Side-chain edits in a minibinder against a transposase InsH domain

The target is a bacterial transposase InsH N-terminal domain-containing protein.

Target sequence: MRGHDAIQSSWFSYVSLEERIPKQHPLRRLRLLVDGVLASMDAVFAERYSHTGRPSIAPEKLLRALLLQVLYTVRSERQLMEQLDYNLLFRWFVGLGIDDAVWERSVFSANRERLLSEALSREFFERVLAIADS

Starting binder sequence: MLRMRYNGMKKAMIEFAREFPEETRGLRERYKELIKDYEEDLEKNKDDPGEAAILAFKIAAGKGFLDGVMIVEAERAAQ

Predicted structure:
């Protein structure tokens, strides 16, 4: 619980995820940074998946979900999937629409392992560092 | 090279904490606990390269966020 009255009392709605996240919400700035990093990694993703086909979870959504887990101190992937089931802010950040089904925990885990090998993790962080320094 | 991996997350948290200080209340202690838990899990999963890579990512991100929060807390205390 953050405890900030403006966030808790005034900003939840079900009409449209994009329209209901306040324009000044802190996560919008973080999402822009993350989206910039993800865009800089397009060639890496294309090469990683060129011979194995498309993953069942888009890499962008997977990485956003993992970052949310750290940012909001969500301790387990089970708890993360539970949050994605009902937390509209998390769904918006990850890119899941209101009607999208939340992934099974096992599907999330398999896609995470496929995507985030030690080498790819190193490259992801190096690209984050490059964008942050510019 | 490995130490620089967290710099992007630190910079992002500094911007976040400067603009939205109310959102960072209590995060320093929560990040410390989270990082400790991840480091324990990493030790338990050292023979699983996929899990180890994910935990290393989470630890680096968490350390960056922690340092960012602490920098802004120090700035505020000096005012």
């Amino acid at each position: 619980m953050r405890g900030h009255d403006a966030i808790q009392s005034s900003w939840f709605s079900y009409v449209s995820l994009e329209e209901r996240i306040p324009k000044q919400h802190p996560l919008r700035r973080l999402r822009l940074l993350v989206d910039g990093v993800l865009a800089s990694m397009d060639a890496v993703f294309a090469e990683r998946y060129s011979h194995t086909g498309r993953p069942s979870i888009a890499p962008e959504k997977l990485l956003r979900a993992l970052l949310l887990q750290v940012l909001y101190t969500v301790r387990s992937e089970r708890q993360l999937m539970e949050q994605l089931d009902y937390n509209l802010l998390f769904r918006w950040f990850v890119g899941l629409g209101i009607d999208d089904a939340v992934w099974e925990r096992s599907v999330f885990s398999a896609n995470r392992e496929r995507l985030l090998s030690e080498a790819l993790s190193r490259e992801f962080f190096e690209r984050v560092l490059a964008i942050a320094d510019s | 090279m490995l130490r620089m991996r967290y710099n992007g997350m630190k910079k992002a948290m500094i911007e976040f904490a400067r603009e939205f200080p109310e959102e960072t209340r209590g995060l320093r202690e929560r990040y410390k606990e989270l990082i400790k838990d991840y480091e324990e899990d990493l030790e338990k999963n050292k023979d699983d390269p996929g899990e180890a890579a994910i935990l290393a990512f989470k630890i680096a991100a968490g350390k960056g966020f922690l340092d960012g929060v602490m920098i802004v807390e120090a700035e505020r205390a000096a005012q």

All structures and binding effects described here come from computed models of the complex, not from measurement.

1. If you make Arg5Ile, Phe20Gln and Ala53Ser in the starting binder, predicted binding goes up sharply. In the first helix, Arg5 has no settled partner, whereas Ile5 meets the target's Met41, a natural pairing of nonpolar side chains. In the third helix, Ala53 only grazes the target, while Ser53 rests against its Leu116, Ser117 and Leu120. Loop residue 20 touches target Pro26 in either form. The binder also shifts position, so no single edit can claim the gain. This mutant becomes the baseline, the best design so far, on which further edits are made and judged.

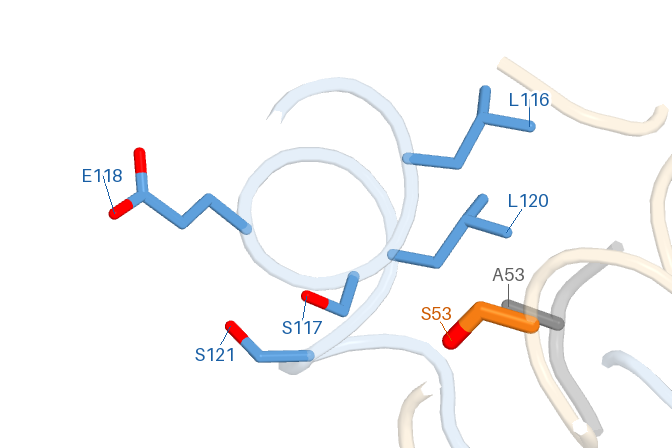
Ala53Ser beside target Leu116, Ser117 and Leu120, with the old side chain gray, the new one orange and target residues blue. Each close-up shows one of several predicted models, with close polar atoms joined by dashes; only those that persist from model to model count as bonds in the text.

2. Once Leu2Ala and Phe65Leu are introduced, binding is expected to decrease relative to the baseline. Leu2, in the first helix, lies against target Leu120, but the short alanine merely brushes target Val128 and Ile131, and the binder's Met1, Ile5 and Met9 lose contacts too. Leu65, in the third helix, keeps the phenylalanine's partners, target Val70 and Leu71. Looser packing along the first helix is therefore the likelier cause. Neither edit is kept.

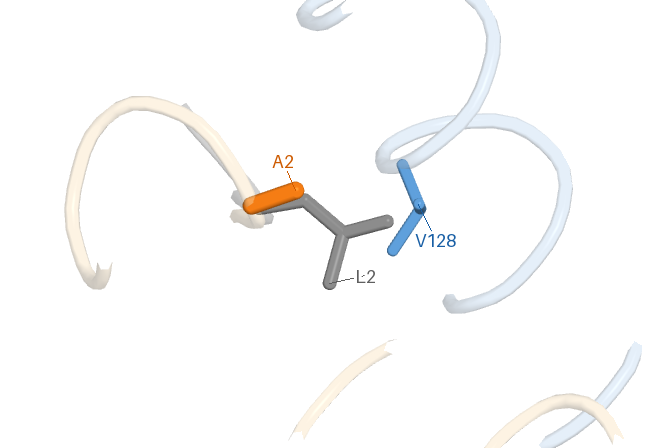
Leu2Ala near target Val128, with the old binder laid onto the new pose.

3. For Glu15Asp and Glu19Gln, the predicted binding verdict is steady. Both first-helix glutamates form salt bridges with target Arg29. The shorter Asp15 keeps its bridge but leaves target Leu33, while neutral Gln19 gives up its bridge and only skims target Pro26. A single acidic partner may be enough for this arginine. The baseline is unchanged.

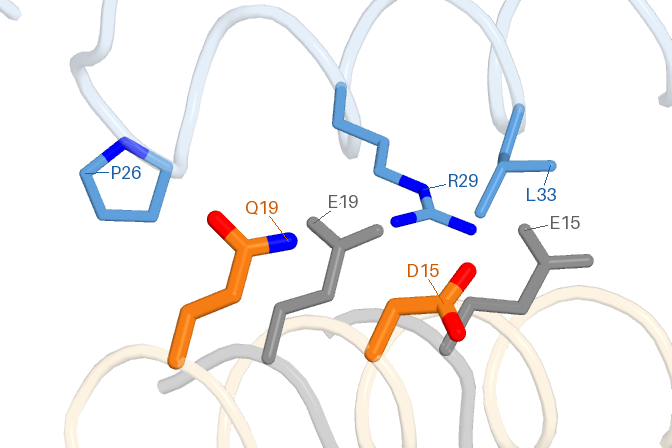
Glu15Asp and Glu19Gln with target Pro26, Arg29 and Leu33.

4. With Ile54Thr and Ala56Leu in place, the binder is predicted to outbind the baseline. In the third helix, Ile54 lies against target Arg112, Glu113 and Leu116, a largely charged patch. Threonine stays against the arginine and leucine and adds a hydrogen bond to the arginine, which plausibly suits this surface better than a pure hydrocarbon. Binder position 56 just exchanges a faint contact with target Val128 for one with Leu120. Although their effects are not separated, both edits are carried forward.

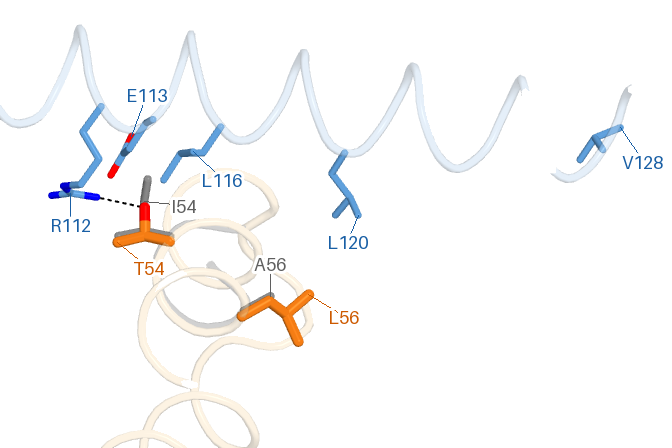
Ile54Thr and Ala56Leu with target Arg112, Glu113, Leu116, Leu120 and Val128.

5. Assuming the binder acquires Pro49Gln, Ser53Asn and Phe57Val, the modelled complex is less stable. All lie in the third helix. The ring of Phe57 spans target Leu63, Leu66, Leu67 and Leu116, of which valine reaches only Leu116. Asn53 lacks the serine's hydrogen bond to the backbone of target Ser117 and its contact with Leu116, and Gln49 finds no lasting partner. Underfilling the leucine cluster is a reasonable explanation, though the other edits may contribute. The baseline stands.

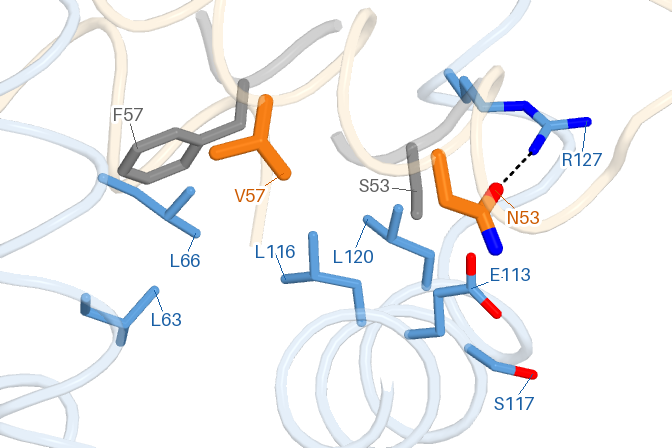
Ser53Asn and Phe57Val with target Leu63, Leu66, Leu116, Ser117 and Leu120.

6. The predicted grip of the mutant carrying Arg30Lys and Phe65Leu neither tightens nor loosens. Arg30, in the second helix, hydrogen-bonds to target Thr73, whereas lysine keeps the charge but makes no regular contact. Leu65 again covers target Val70 and Leu71. Neither that hydrogen bond nor the aromatic ring seems essential here. The edits are set aside.

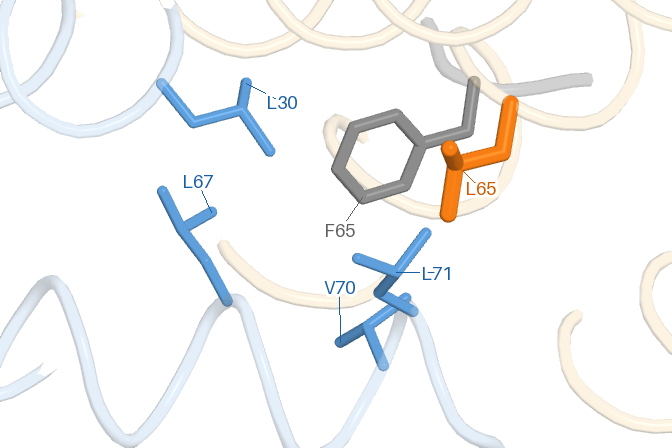
Phe65Leu among target Leu30, Leu67, Val70 and Leu71.

7. If you make Phe16Tyr, Pro49Ile and Phe65Leu, computed binding stays put. Tyr16, in the first helix, sits against target Pro26 as phenylalanine does, and Leu65 preserves its position's nonpolar contacts. Ile49 reaches target Ser117 more fully than proline, with no evident net benefit. The even result fits a largely conserved interface, and the baseline is retained.

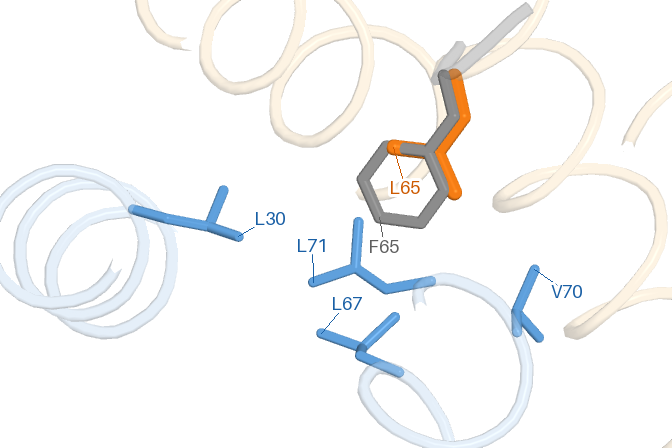
Phe65Leu facing target Val70 and Leu71, with Leu30 and Leu67 also drawn.

8. Once Ser53Ala and Phe65Leu are combined, binding is expected to stay level with the baseline. Ala53 remains against target Leu116 and Leu120 but, having no hydroxyl, loses the hydrogen bond to the Ser117 backbone. Leu65 keeps its usual partners. New contacts from binder Met1 to target Val37 and Leu116, and from binder Ile5 to target Leu67, may compensate, or the bond may be worth little in this pose. Neither edit is adopted.

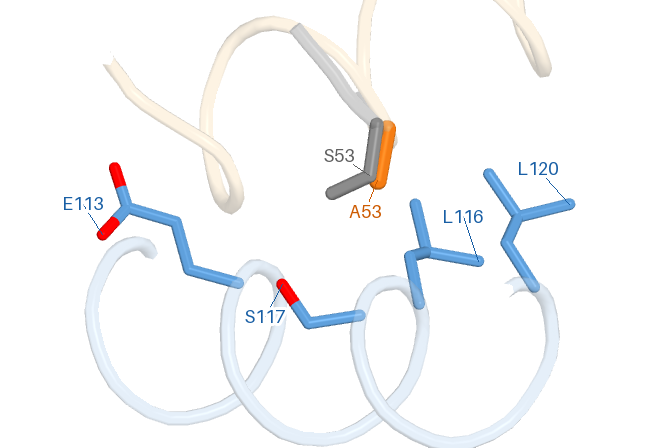
Ser53Ala with target Glu113, Leu116, Ser117 and Leu120.

9. For Gln20Phe and Leu56Ala, the verdict is improved predicted binding. Both edits restore starting residues. Phe20 lies against target Arg29 as well as Pro26, and a flat ring is a good partner for both arginine and proline. The binder resettles, with Ala56 meeting target Phe124 where Leu56 only grazed Leu120. A small side chain may allow a closer approach in this pose, but the two effects cannot be told apart. This mutant becomes the baseline.

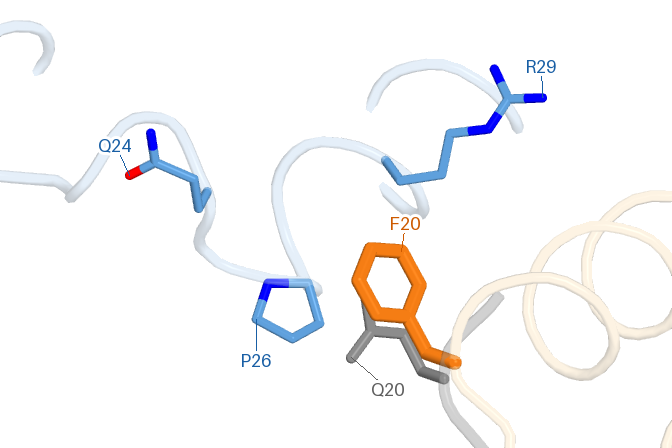
Gln20Phe with target Gln24, Pro26 and Arg29, the old binder being laid onto the new pose.

10. With Asp47Phe, Gly50Glu and Lys63Phe in place, the binder is predicted to underperform the baseline. In the third helix, Glu50 brings a negative charge close to target Glu113, and Phe63 still touches target Ile131 but cannot reproduce the lysine's hydrogen bond to its backbone. Loop residue 47 loses its slight contact with target Leu120. Charge repulsion and the missing bond could each be costly. None of the edits is kept.

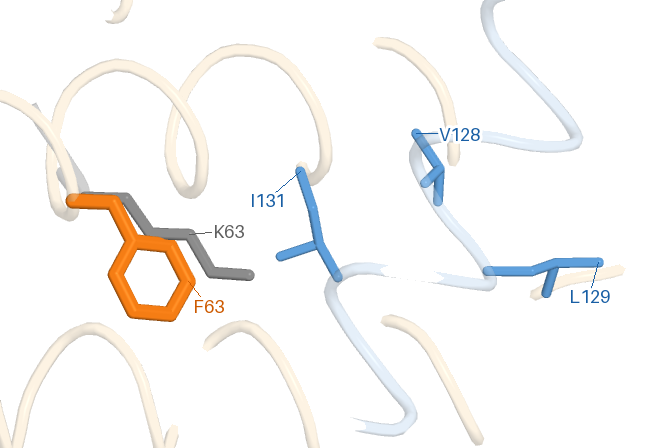
Lys63Phe beside target Val128, Leu129 and Ile131.

11. Assuming the binder acquires Asp47Gly and Ser53Ala, the complex is expected to be less stable. In the present pose, Ser53 touches target Leu116 and Ser117 and hydrogen-bonds to the Glu118 backbone, while alanine retains only Leu116. Gly47 has no consistent partner and may make its loop more flexible. Since Ser53Ala is tolerated in mutant 8, the decline suggests either that the hydroxyl matters more in this pose or that the loop edit is harmful. The baseline stays.

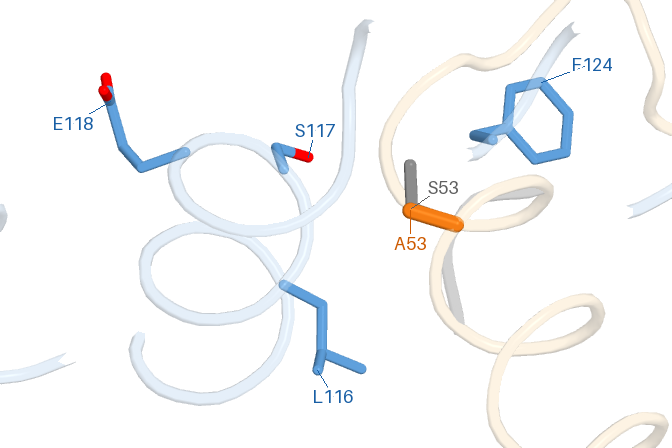
Ser53Ala with target Leu116, Ser117, Glu118 and Phe124.

12. The modelled grip of the mutant carrying Asp47Val and Ala60Trp loosens. Ala60, in the third helix, fits against target Ile131, but the much larger tryptophan finds no stable contact, perhaps for lack of room. The binder's Leu2 and Tyr6 also part from that isoleucine. Val47 does not engage the target, yet it may share the blame, since replacing Asp47 also accompanies the declines in mutants 10 and 11. Both edits are dropped.

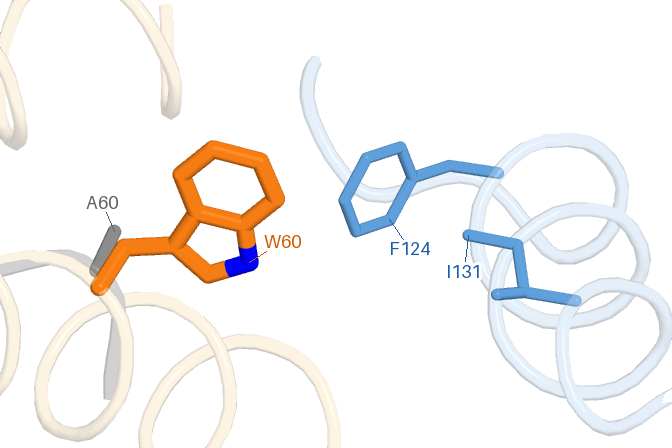
Ala60Trp near target Phe124 and Ile131.

13. If you make Ile14Glu and Ser53Ala, predicted binding goes down. Ala53 again forfeits the contact with target Ser117 and the hydrogen bond to the Glu118 backbone. Position 14, in the first helix, has no regular target partner in either form, so direct contacts cannot explain any part it plays. The repeated decline supports a role for the serine in this pose without isolating it. The baseline is unchanged.

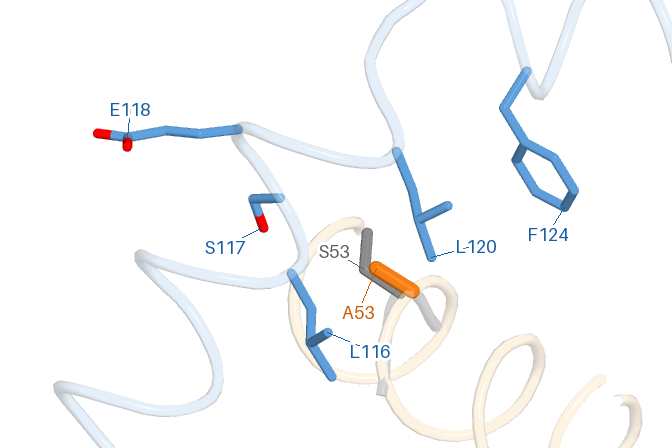
Ser53Ala among target Leu116, Ser117, Glu118, Leu120 and Phe124.

14. Once Glu19Leu and Arg30Val are introduced, binding is expected to remain level with the baseline. Leu19 still leans on target Arg29, though without a salt bridge. Val30 cannot make the arginine's hydrogen bond, now to the backbone of target Leu71, and only brushes Thr73. As in mutants 3 and 6, these polar links appear dispensable. The edits are not carried forward.

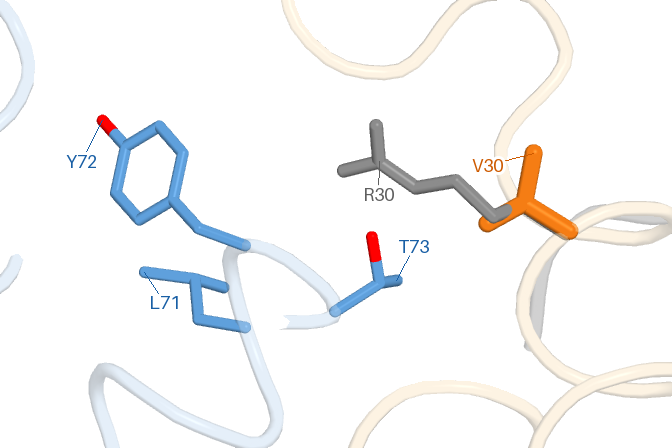
Arg30Val beside target Leu71, Tyr72 and Thr73.

15. For Met13Arg and Phe16Met, the verdict is worsened predicted binding. In the first helix, Phe16 covers target Pro26 and Leu30, whereas the flexible methionine keeps Pro26 and trades Leu30 for Leu27 and Leu71. Binder residue 13 only skims target Leu71 before and after. The contacts give no clear cause, though losing a rigid ring or placing a charge beside a nonpolar surface could be responsible. The baseline holds.

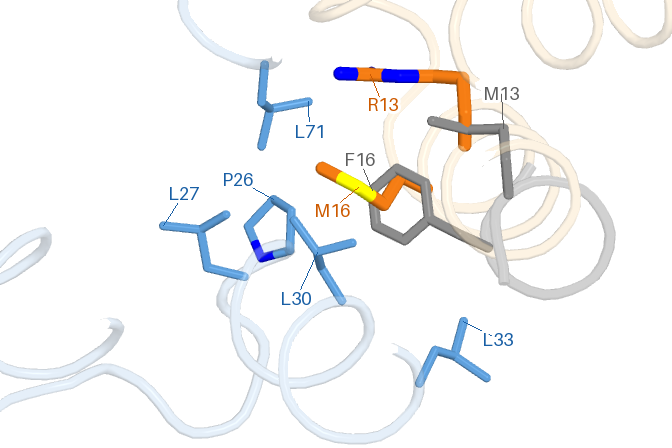
Met13Arg and Phe16Met with target Pro26, Leu27, Leu30 and Leu71.

16. With Ala12Leu, Leu42Lys and Ala56Leu in place, the binder is predicted to fall far short of the baseline. In the first helix, Leu12 extends beyond the alanine's partner, target Leu33, to Leu30 and Val128, and the binder moves on the target. Lys42, in the second helix, loses the leucine's nonpolar contact with target Phe125, and Leu56 loses target Phe124. Added bulk may displace the helices while the new charge disfavors the aromatic patch. Leu56 belongs to an earlier baseline, so any harm from it probably depends on context. All three edits are discarded.

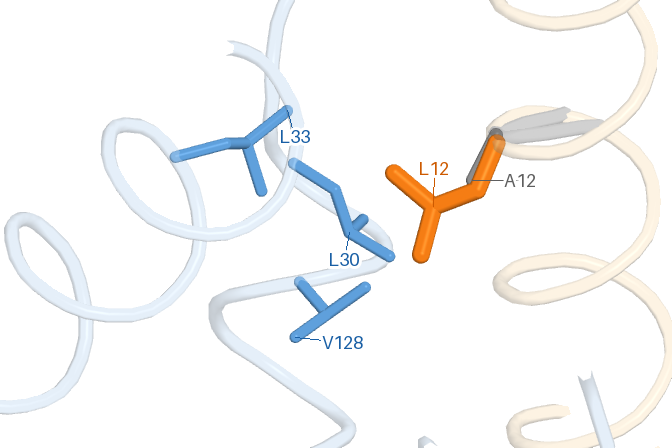
Ala12Leu with target Leu30, Leu33 and Val128, the old binder being laid onto the new pose.

The best design overall is mutant 9, which differs from the start by Arg5Ile, Ala53Ser and Ile54Thr and is predicted to bind far better.

Final binder sequence: MLRMIYNGMKKAMIEFAREFPEETRGLRERYKELIKDYEEDLEKNKDDPGEASTLAFKIAAGKGFLDGVMIVEAERAAQ

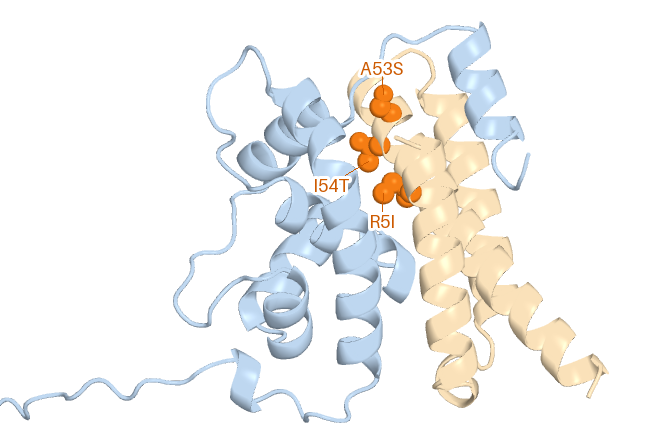
The whole final complex, with the target pale blue, the binder pale orange and the side chains that differ from the start as orange spheres.

Against this target, the predictions favor broad nonpolar contact supported by a few well-placed polar groups, although each preference is inferred from edits made in combination. The nonpolar side chains of choice are Ile5 against target Met41, Leu2 against target Ile131 and Leu42 against target Phe125. Aromatic rings suit binder position 57, in the target's leucine cluster, and positions 16 and 20, around target Pro26. Small hydroxyl-bearing residues are favored at binder positions 53 and 54, where they bond to the target's Glu118 backbone and to Arg112, as is lysine at 63, which reaches the backbone of target Ile131. Binder position 65 appears to accept leucine or phenylalanine, and positions 19 and 30 tolerate losing their polar links.

The predictions disfavor designs that enlarge the binder's alanines at 12, 60 and, in the final pose, 56, that shorten Leu2 or Phe57, or that replace Asp47. They also argue against new charges at binder positions 13, 14 and 42, and against an acidic residue at 50, beside the target's Glu113.